# Nanobody design against small ribosomal subunit protein uS5

Target, small ribosomal subunit protein uS5: MRIDPSTLDLKEKVVFINRVAKVVKGGRNFRFTALVVVGDENGHVGVGTGKSAEIPEAIRKGIEDAKKNLVEVAIVGTTVPHEIYGEFGTGRVLIMPASEGTGVIAGGPVRAVLELAGLNDVRAKSLGSNNPRNMVNATINGLSRLRTVEQIAALRGKTVEEILG

Starting nanobody, numbered sequentially along the chain: QVQLQESGGGLVQAGGSLRLSCAASRSVFSSYIMNWYRQPPGMQRELVATILPDGGTQYADSVKGRFTISRDRARNTVYLQMNSLKPEDTGVYYCNAIDYSSGGSDIEQYWGQGTQVTVSS

Here is the predicted structure of the unmutated complex.
Amino acid sequence: MRIDPSTLDLKEKVVFINRVAKVVKGGRNFRFTALVVVGDENGHVGVGTGKSAEIPEAIRKGIEDAKKNLVEVAIVGTTVPHEIYGEFGTGRVLIMPASEGTGVIAGGPVRAVLELAGLNDVRAKSLGSNNPRNMVNATINGLSRLRTVEQIAALRGKTVEEILG
Amino acid sequence: QVQLQESGGGLVQAGGSLRLSCAASRSVFSSYIMNWYRQPPGMQRELVATILPDGGTQYADSVKGRFTISRDRARNTVYLQMNSLKPEDTGVYYCNAIDYSSGGSDIEQYWGQGTQVTVSS
């Protein structure tokens, strides 16, 4: 089910701006791509890309693209319910729970995703590519696959007590 | 509204250095993207360097290793340190600020008046 961005209080972070020189008849043209993460700091986060001749329009397009790609993130208290690896292309990001008061311990692109998802106490390590696009998408991949014990119980047709044993 | 004022331009011989400053009329560093552009004679304006709110920096390939963008939060000032200058670095340098903190509905940008940099061979 697609998440309706109009119901959320979304904030944005521009993670990366890439300039591409394109040689055309009569000179050089430049295009910009903006990698943008949006999130409500309450379990919804998305990533998008925008392209334009002008940076502001690339950012605007990136924001709109990210709103279309929102995912729901399972959060328990201030952290994630369990450890998980996220993958995208050559990007690999390990996301780990952390105790209250730890803060968000992660590199820039990964940190942007975790913060906008609403995680206050979490650790993450980038284990693969340092390409910002791959890092952000790997983080989103990992976050989207998190499950609470209640969600696991529902998927298996069991009670929480049966799962916990 | 944010007002931007560049300074530090001038005439310099090839191989020399200059430091440009861009003073902002109020705090811009928590949510604004700050850029330096340049406009070479007879050419369109081109992006030179960017500093993001989180402190991350990016550079045009033509200036990597020679130019450094930085900021002083206390003085609301962005700098462009330009080393090993070449004649092709000649142009008007503009400071630019992009405010995207309005939730994406209306992204504003602000420009300085520009400062001339001339690199003689």

All structures and outcomes here were predicted by computation, and none was measured in an assay.

## Round 1: I33P/N35S/G103P/D106S

The complex with I33P/N35S/G103P/D106S was predicted to be far looser than with the reference, the starting nanobody. In CDR1, Ile33 had rested against target Val14 and Ile17, whereas Pro33 met target Ile55 in a shifted pose. The other three new residues made no lasting contact. Binder Gln58 and Tyr100 both lost their hydrogen bonds to the target backbone. The prolines may have distorted their loops, but no single change could be blamed.

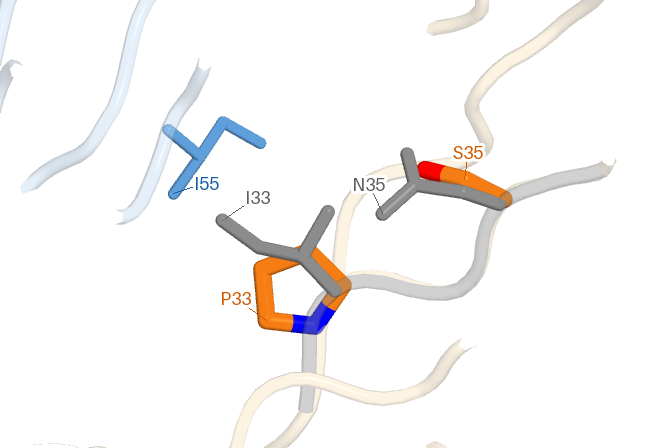
I33P and N35S near target Ile55, with the old binder laid onto the new pose; old side chains are gray, new ones orange and target residues blue. These views use one predicted model apiece and draw its polar contacts as dashes; the discussion ignores those that don't recur across predictions.

## Round 2: L52V/Y100Q/I107R/Q109N

Our calculations indicated that L52V/Y100Q/I107R/Q109N strongly disfavored complex formation, and the variant could not be placed reliably. In the reference, CDR3 Tyr100 lay against target Glu12, Lys13, Val14 and Ile59 and hydrogen-bonded to the Val14 backbone. Binder Ile107 covered target Pro56, Ile59 and Arg60 on a helix. Glutamine removed the aromatic ring, and arginine would have brought positive charge toward Arg60. Either could have hurt, as could shortening binder residues 52 and 109.

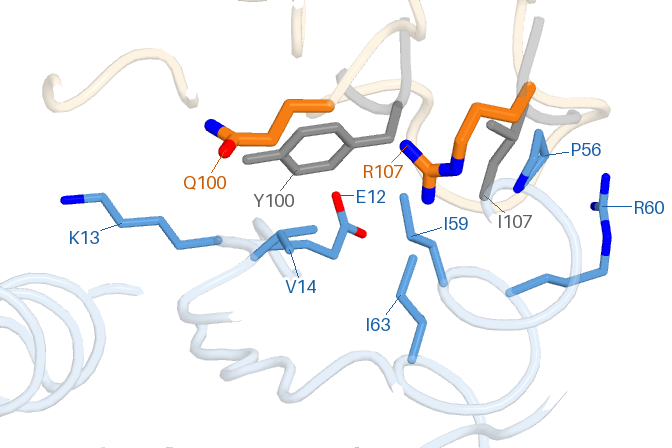
Y100Q and I107R laid onto the earlier pose, with target Val14, Pro56, Ile59 and Arg60.

## Round 3: D54S/Q58A/S101G/Q109S

Given D54S/Q58A/S101G/Q109S, the binder was expected to bind far worse, and no dependable pose emerged. In CDR2, Gln58 had leaned on target Phe16 and Ile17 and hydrogen-bonded to the Ile17 backbone, while CDR3 Gln109 had touched target Pro56. Binder Asp54 and Ser101 had no regular contacts, so trimming the two glutamines seemed the likelier cause.

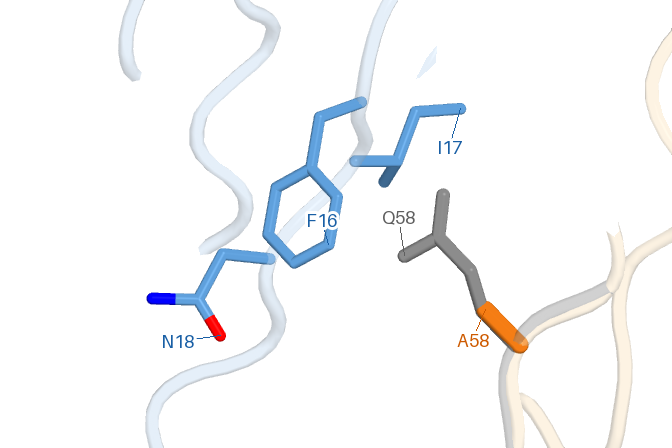
Q58A laid onto the earlier pose, with target Phe16, Ile17 and Asn18.

## Round 4: Q58F/Y100N

The predicted binding outlook for Q58F/Y100N was strongly negative, with no trustworthy pose. Both of the original binder residues had hydrogen-bonded to the backbone of one target strand, at Ile17 and Val14. Phenylalanine has no polar group for such a bond, and asparagine has far less reach and nonpolar surface than tyrosine, so the pair may have loosened two anchors at once.

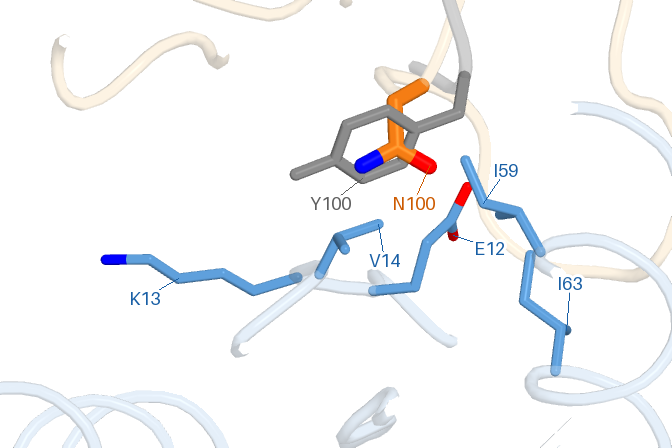
Y100N with target Glu12, Lys13, Val14, Ile59 and Ile63.

## Round 5: G103A

The computed verdict on G103A was reduced binding. In CDR3, Gly103 had grazed target Glu12 and Lys67, and Ala103 kept only the faint touch on Glu12. So small a difference hardly explained the result. The loop may have needed a backbone conformation that glycine adopts more easily.

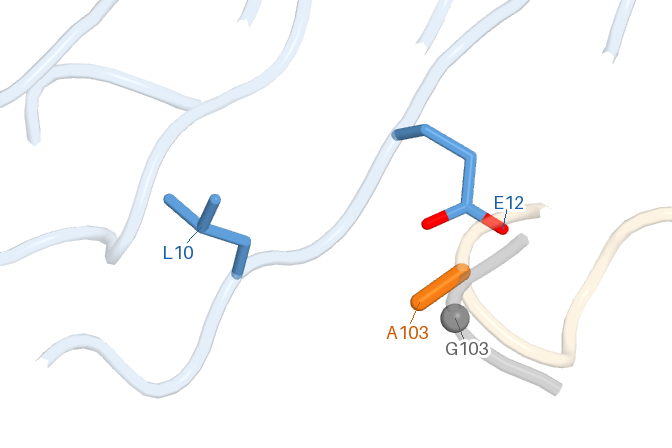
G103A with target Leu10 and Glu12.

## Round 6: Q58L

Computationally, the binder carrying Q58L bound more favorably than the reference, and it became the new reference. Leucine gave up the hydrogen bond to target Ile17 and the contact with Phe16, settling against Ile17 and Asn18. Binder Leu52 also closed onto Ile17, and the backbone of binder Gly103 gained a hydrogen bond to target Lys67. Nonpolar cover around Ile17 apparently outweighed the glutamine's hydrogen bond.

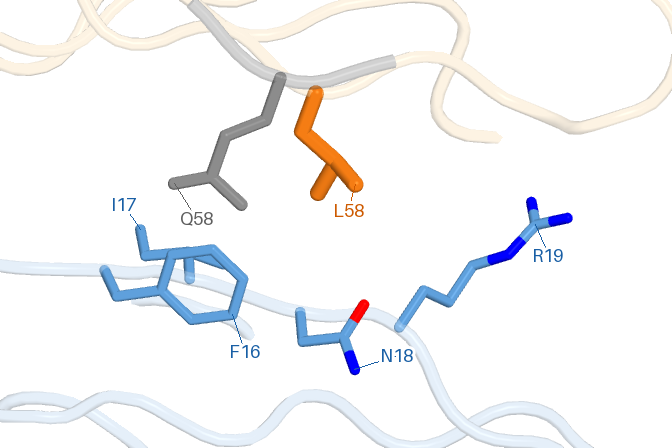
Q58L with target Phe16, Ile17, Asn18 and Arg19.

## Round 7: G104F

The modelled complex with G104F was likely much looser than with the Q58L reference. In CDR3, Gly104 had brushed target Arg60 and Ile63, but Phe104 found no stable partner, and the bond from binder Gly103 to target Lys67 disappeared. The ring was probably too large to fit between the loop and the target helix.

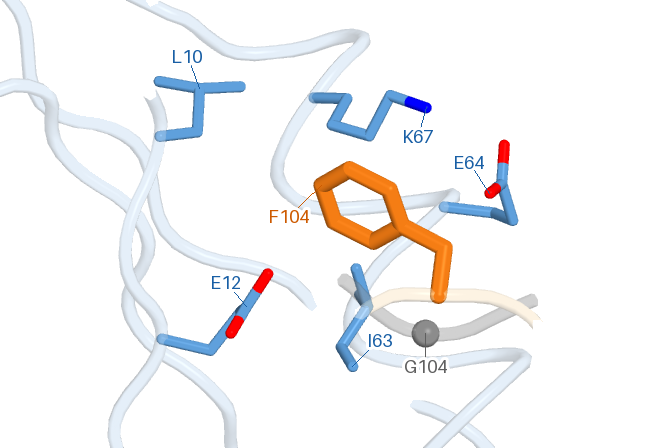
G104F with target Glu12, Ile63, Glu64 and Lys67.

## Round 8: Y100D/I107F

By our calculations, Y100D/I107F heavily disfavored complex formation and left the pose uncertain. Aspartate would have put a short, negative side chain where binder Tyr100 had covered target Val14 and Ile59, close to acidic Glu12. Phenylalanine needed more room than binder Ile107 beside target Pro56, Ile59 and Arg60. The two effects could not be separated.

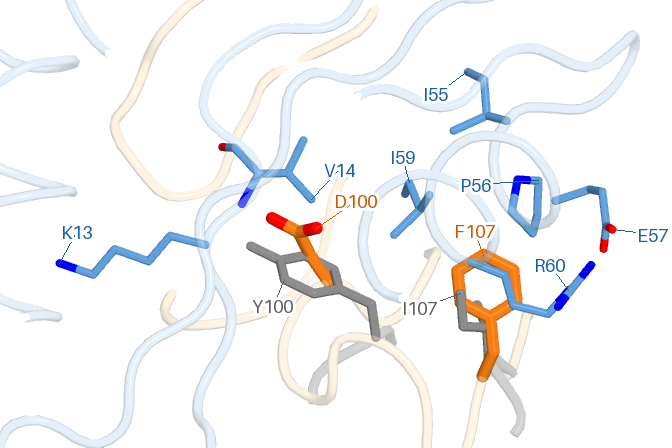
Y100D and I107F laid onto the earlier pose, with target Val14, Pro56, Ile59 and Arg60.

## Round 9: L52V/Y100E/G103E/G104K

With L52V/Y100E/G103E/G104K, the binder was predicted to bind much worse, and no convincing complex formed. Valine shortened the CDR2 residue that had reached target Ile17. In CDR3, long charged side chains replaced Tyr100 and two glycines. Both glutamates could have been repelled by target Glu12 and the lysine by target Arg60, although lost packing and loop flexibility were equally plausible causes.

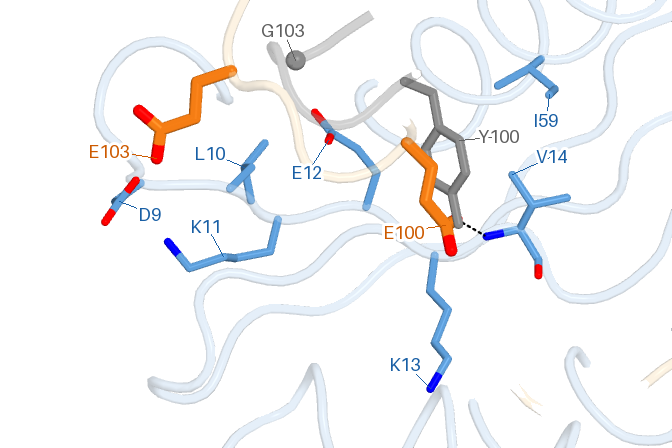
Y100E and G103E with target Glu12, Lys13, Val14 and Ile59.

## Round 10: L58F

The computed binding outlook for L58F was negative. Binder Leu58 had fitted against target Ile17 and Asn18, while Phe58 only skimmed Ile17. The contacts from binder Leu52 to Ile17 and from binder Gly103 to target Lys67 were also lost. Being nonpolar was evidently not enough here, and the flat ring seemed to fit less well than branched leucine.

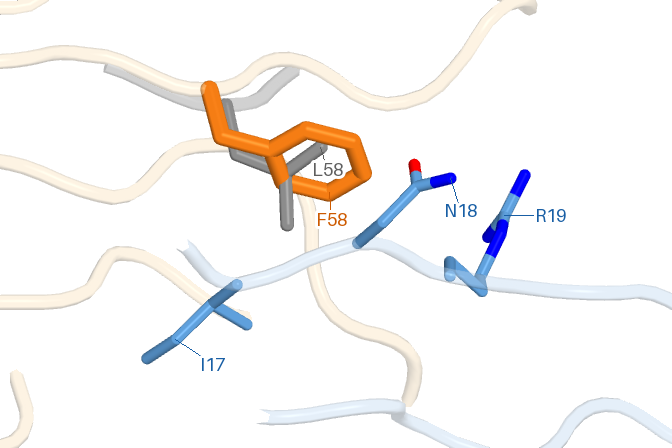
L58F with target Ile17, Asn18 and Arg19.

## Round 11: L58Y

The predicted verdict on L58Y was weaker binding. Binder Tyr58 traded leucine's contacts with target Ile17 and Asn18 for one with Phe16 and a hydrogen bond to the Val15 backbone. Binder Leu52 gained contact with target Val14, but the bond from binder Gly103 to target Lys67 broke. As with glutamine, a hydrogen bond from this position did not appear to match the value of leucine's fit.

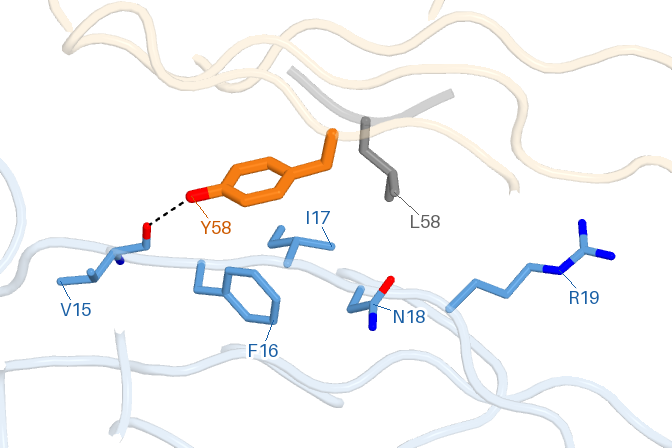
L58Y with target Val15, Phe16, Ile17 and Asn18.

## Round 12: I33F

In the calculations, the binder carrying I33F bound far less favorably than the reference and had no well-defined pose. Binder Ile33 had sat against target Val14, so this single change kept a nonpolar contact nonpolar while enlarging and reshaping it. The space probably could not accommodate an aromatic ring.

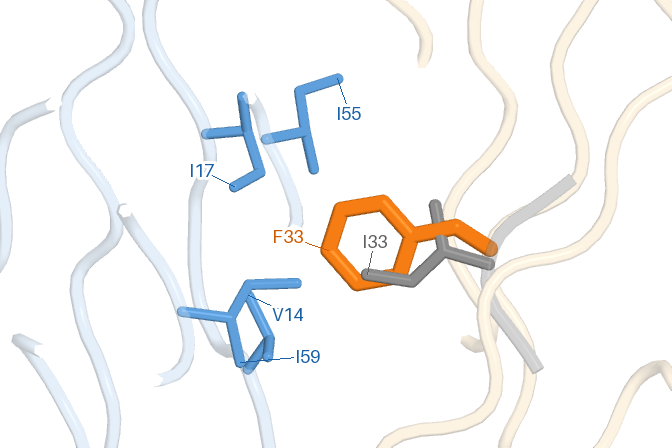
I33F with target Val14, Ile17, Ile55 and Ile59.

## Round 13: G104A/D106G

The complex with G104A/D106G was predicted to be tighter than with the reference, and both changes were carried forward alongside Q58L. Where binder Gly104 had only brushed the target helix, Ala104 nestled against Arg60, Ile63 and Glu64, although binder Gly103 lost its bond to target Lys67. A methyl group seemed to fill a space too small for phenylalanine. Binder residue 106 made no sustained contact before or after, but glycine there may have helped the loop settle, so the gain belonged to the pair.

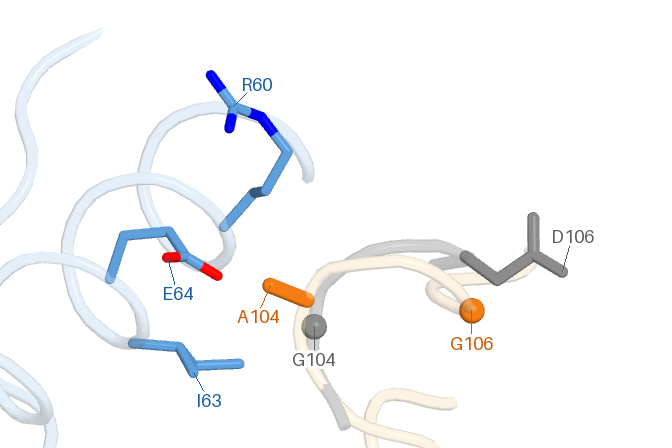
G104A and D106G with target Arg60, Ile63 and Glu64.

## Round 14: D54G/Y100I/G103R/A104I

Our calculations indicated that D54G/Y100I/G103R/A104I greatly disfavored complex formation. The binder took a different pose, in which Ile100 met target Ile63 and Lys67, away from the tyrosine's site around Val14. The backbone of binder Gly54 bonded to target Glu12. Binder Arg103 found no partner, and Ile104 kept none of alanine's helix contacts. The new contacts apparently could not replace the original CDR3 fit.

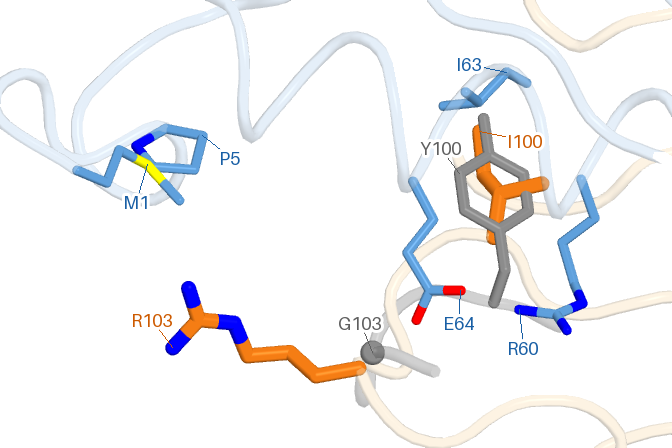
Y100I and G103R with target Arg60, Ile63 and Glu64, the old binder laid onto the new pose.

## Round 15: S102G/E108Y

Given S102G/E108Y, the binder was expected to bind about as well as the reference, and the changes were not kept. Neither CDR3 position engaged the target consistently before or after, though binder Ala104 lost contact with target Arg60. Both side chains probably lay outside the interface, leaving the added ring nothing to cover.

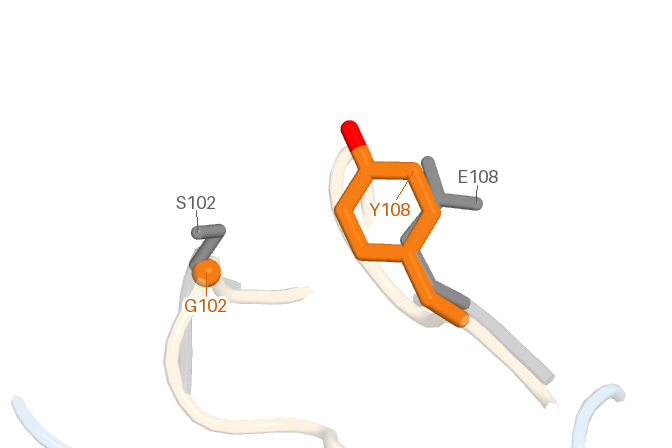
S102G and E108Y, with no target residue close enough to be drawn.

## Round 16: Y59Q/I107F

The modelled binding outlook for Y59Q/I107F was sharply negative, and the binder's placement was unreliable. In CDR2, Tyr59 had made no persistent target contact, whereas Ile107 had lain on target Pro56, Ile59 and Arg60. Together with round 8, this suggested that phenylalanine fitted the helix poorly, though Tyr59 might also have supported the binder's own fold.

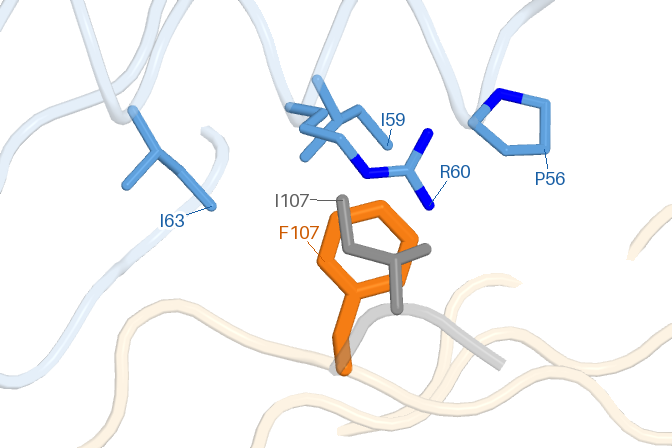
I107F with target Pro56, Ile59, Arg60 and Ile63.

## Round 17: M34I/D54N/S105E/E108K

The computed verdict on M34I/D54N/S105E/E108K was improved binding, and the variant became the reference. In CDR2, Asp54 had just reached target Val15, whereas Asn54 hydrogen-bonded to its backbone. Unlike aspartate, asparagine can donate such a bond, making it a plausible but unproven contributor. Binder residues 34 and 108 stayed out of contact. The gain came even though binder Glu105 sat near like-charged target Glu64, binder Leu58 left target Ile17, and binder Ile107 left target Pro56.

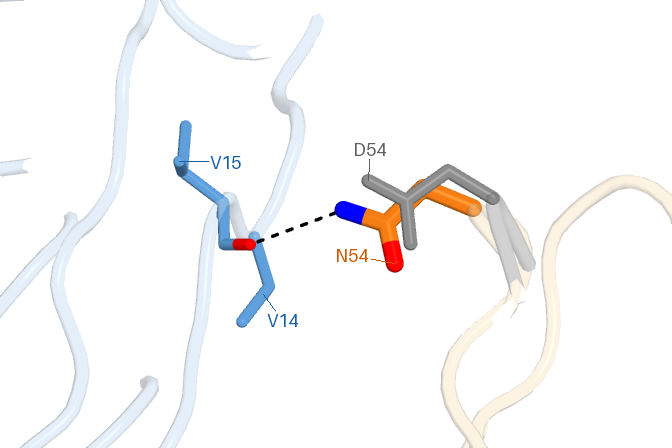
D54N with target Val14 and Val15.

## The final design

The best design carried M34I/D54N/Q58L/G104A/S105E/D106G/E108K. It was predicted to bind far better than the starting nanobody, with a confidently modelled interface.

Final sequence: QVQLQESGGGLVQAGGSLRLSCAASRSVFSSYIINWYRQPPGMQRELVATILPNGGTLYADSVKGRFTISRDRARNTVYLQMNSLKPEDTGVYYCNAIDYSSGAEGIKQYWGQGTQVTVSS

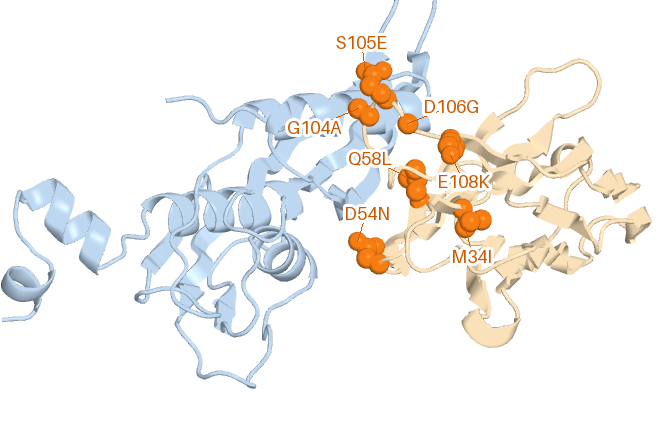
The whole final complex, with the target pale blue, the binder pale orange and side chains that differ from the start as orange spheres.

## What uS5 wants from a binder

The predictions favored closely fitted, mostly nonpolar side chains across the target strand from Glu12 to Arg19 and the neighboring helix. On the binder, Tyr100 bridged the two, contacting target Val14 and Ile59 and hydrogen-bonding to the strand backbone. Every variant lacking it fared far worse, though each carried other changes.

Aliphatic residues were favored at binder positions 33, against target Val14 and Ile59, and 58, which finished against target Asn18 and Phe32. Binder Leu52 covered target Phe16 and Ile17, and Ile107 covered target Ile59 and Arg60. Near the helix, the best design kept glycine at 103, alanine at 104 and glycine at 106, while Asn54 offered the strand a polar partner. Binder Leu47, Ile98 and Gln109 completed the cover of target Phe32, Ile55 and Pro56, and binder Asp61 formed a salt bridge with target Arg19, but none was tested alone.

The predictions argued against aromatic rings at binder positions 33, 58 and 104, and less directly at 107. They also disfavored adding even a methyl group at 103 and replacing Tyr100 with a smaller or acidic residue.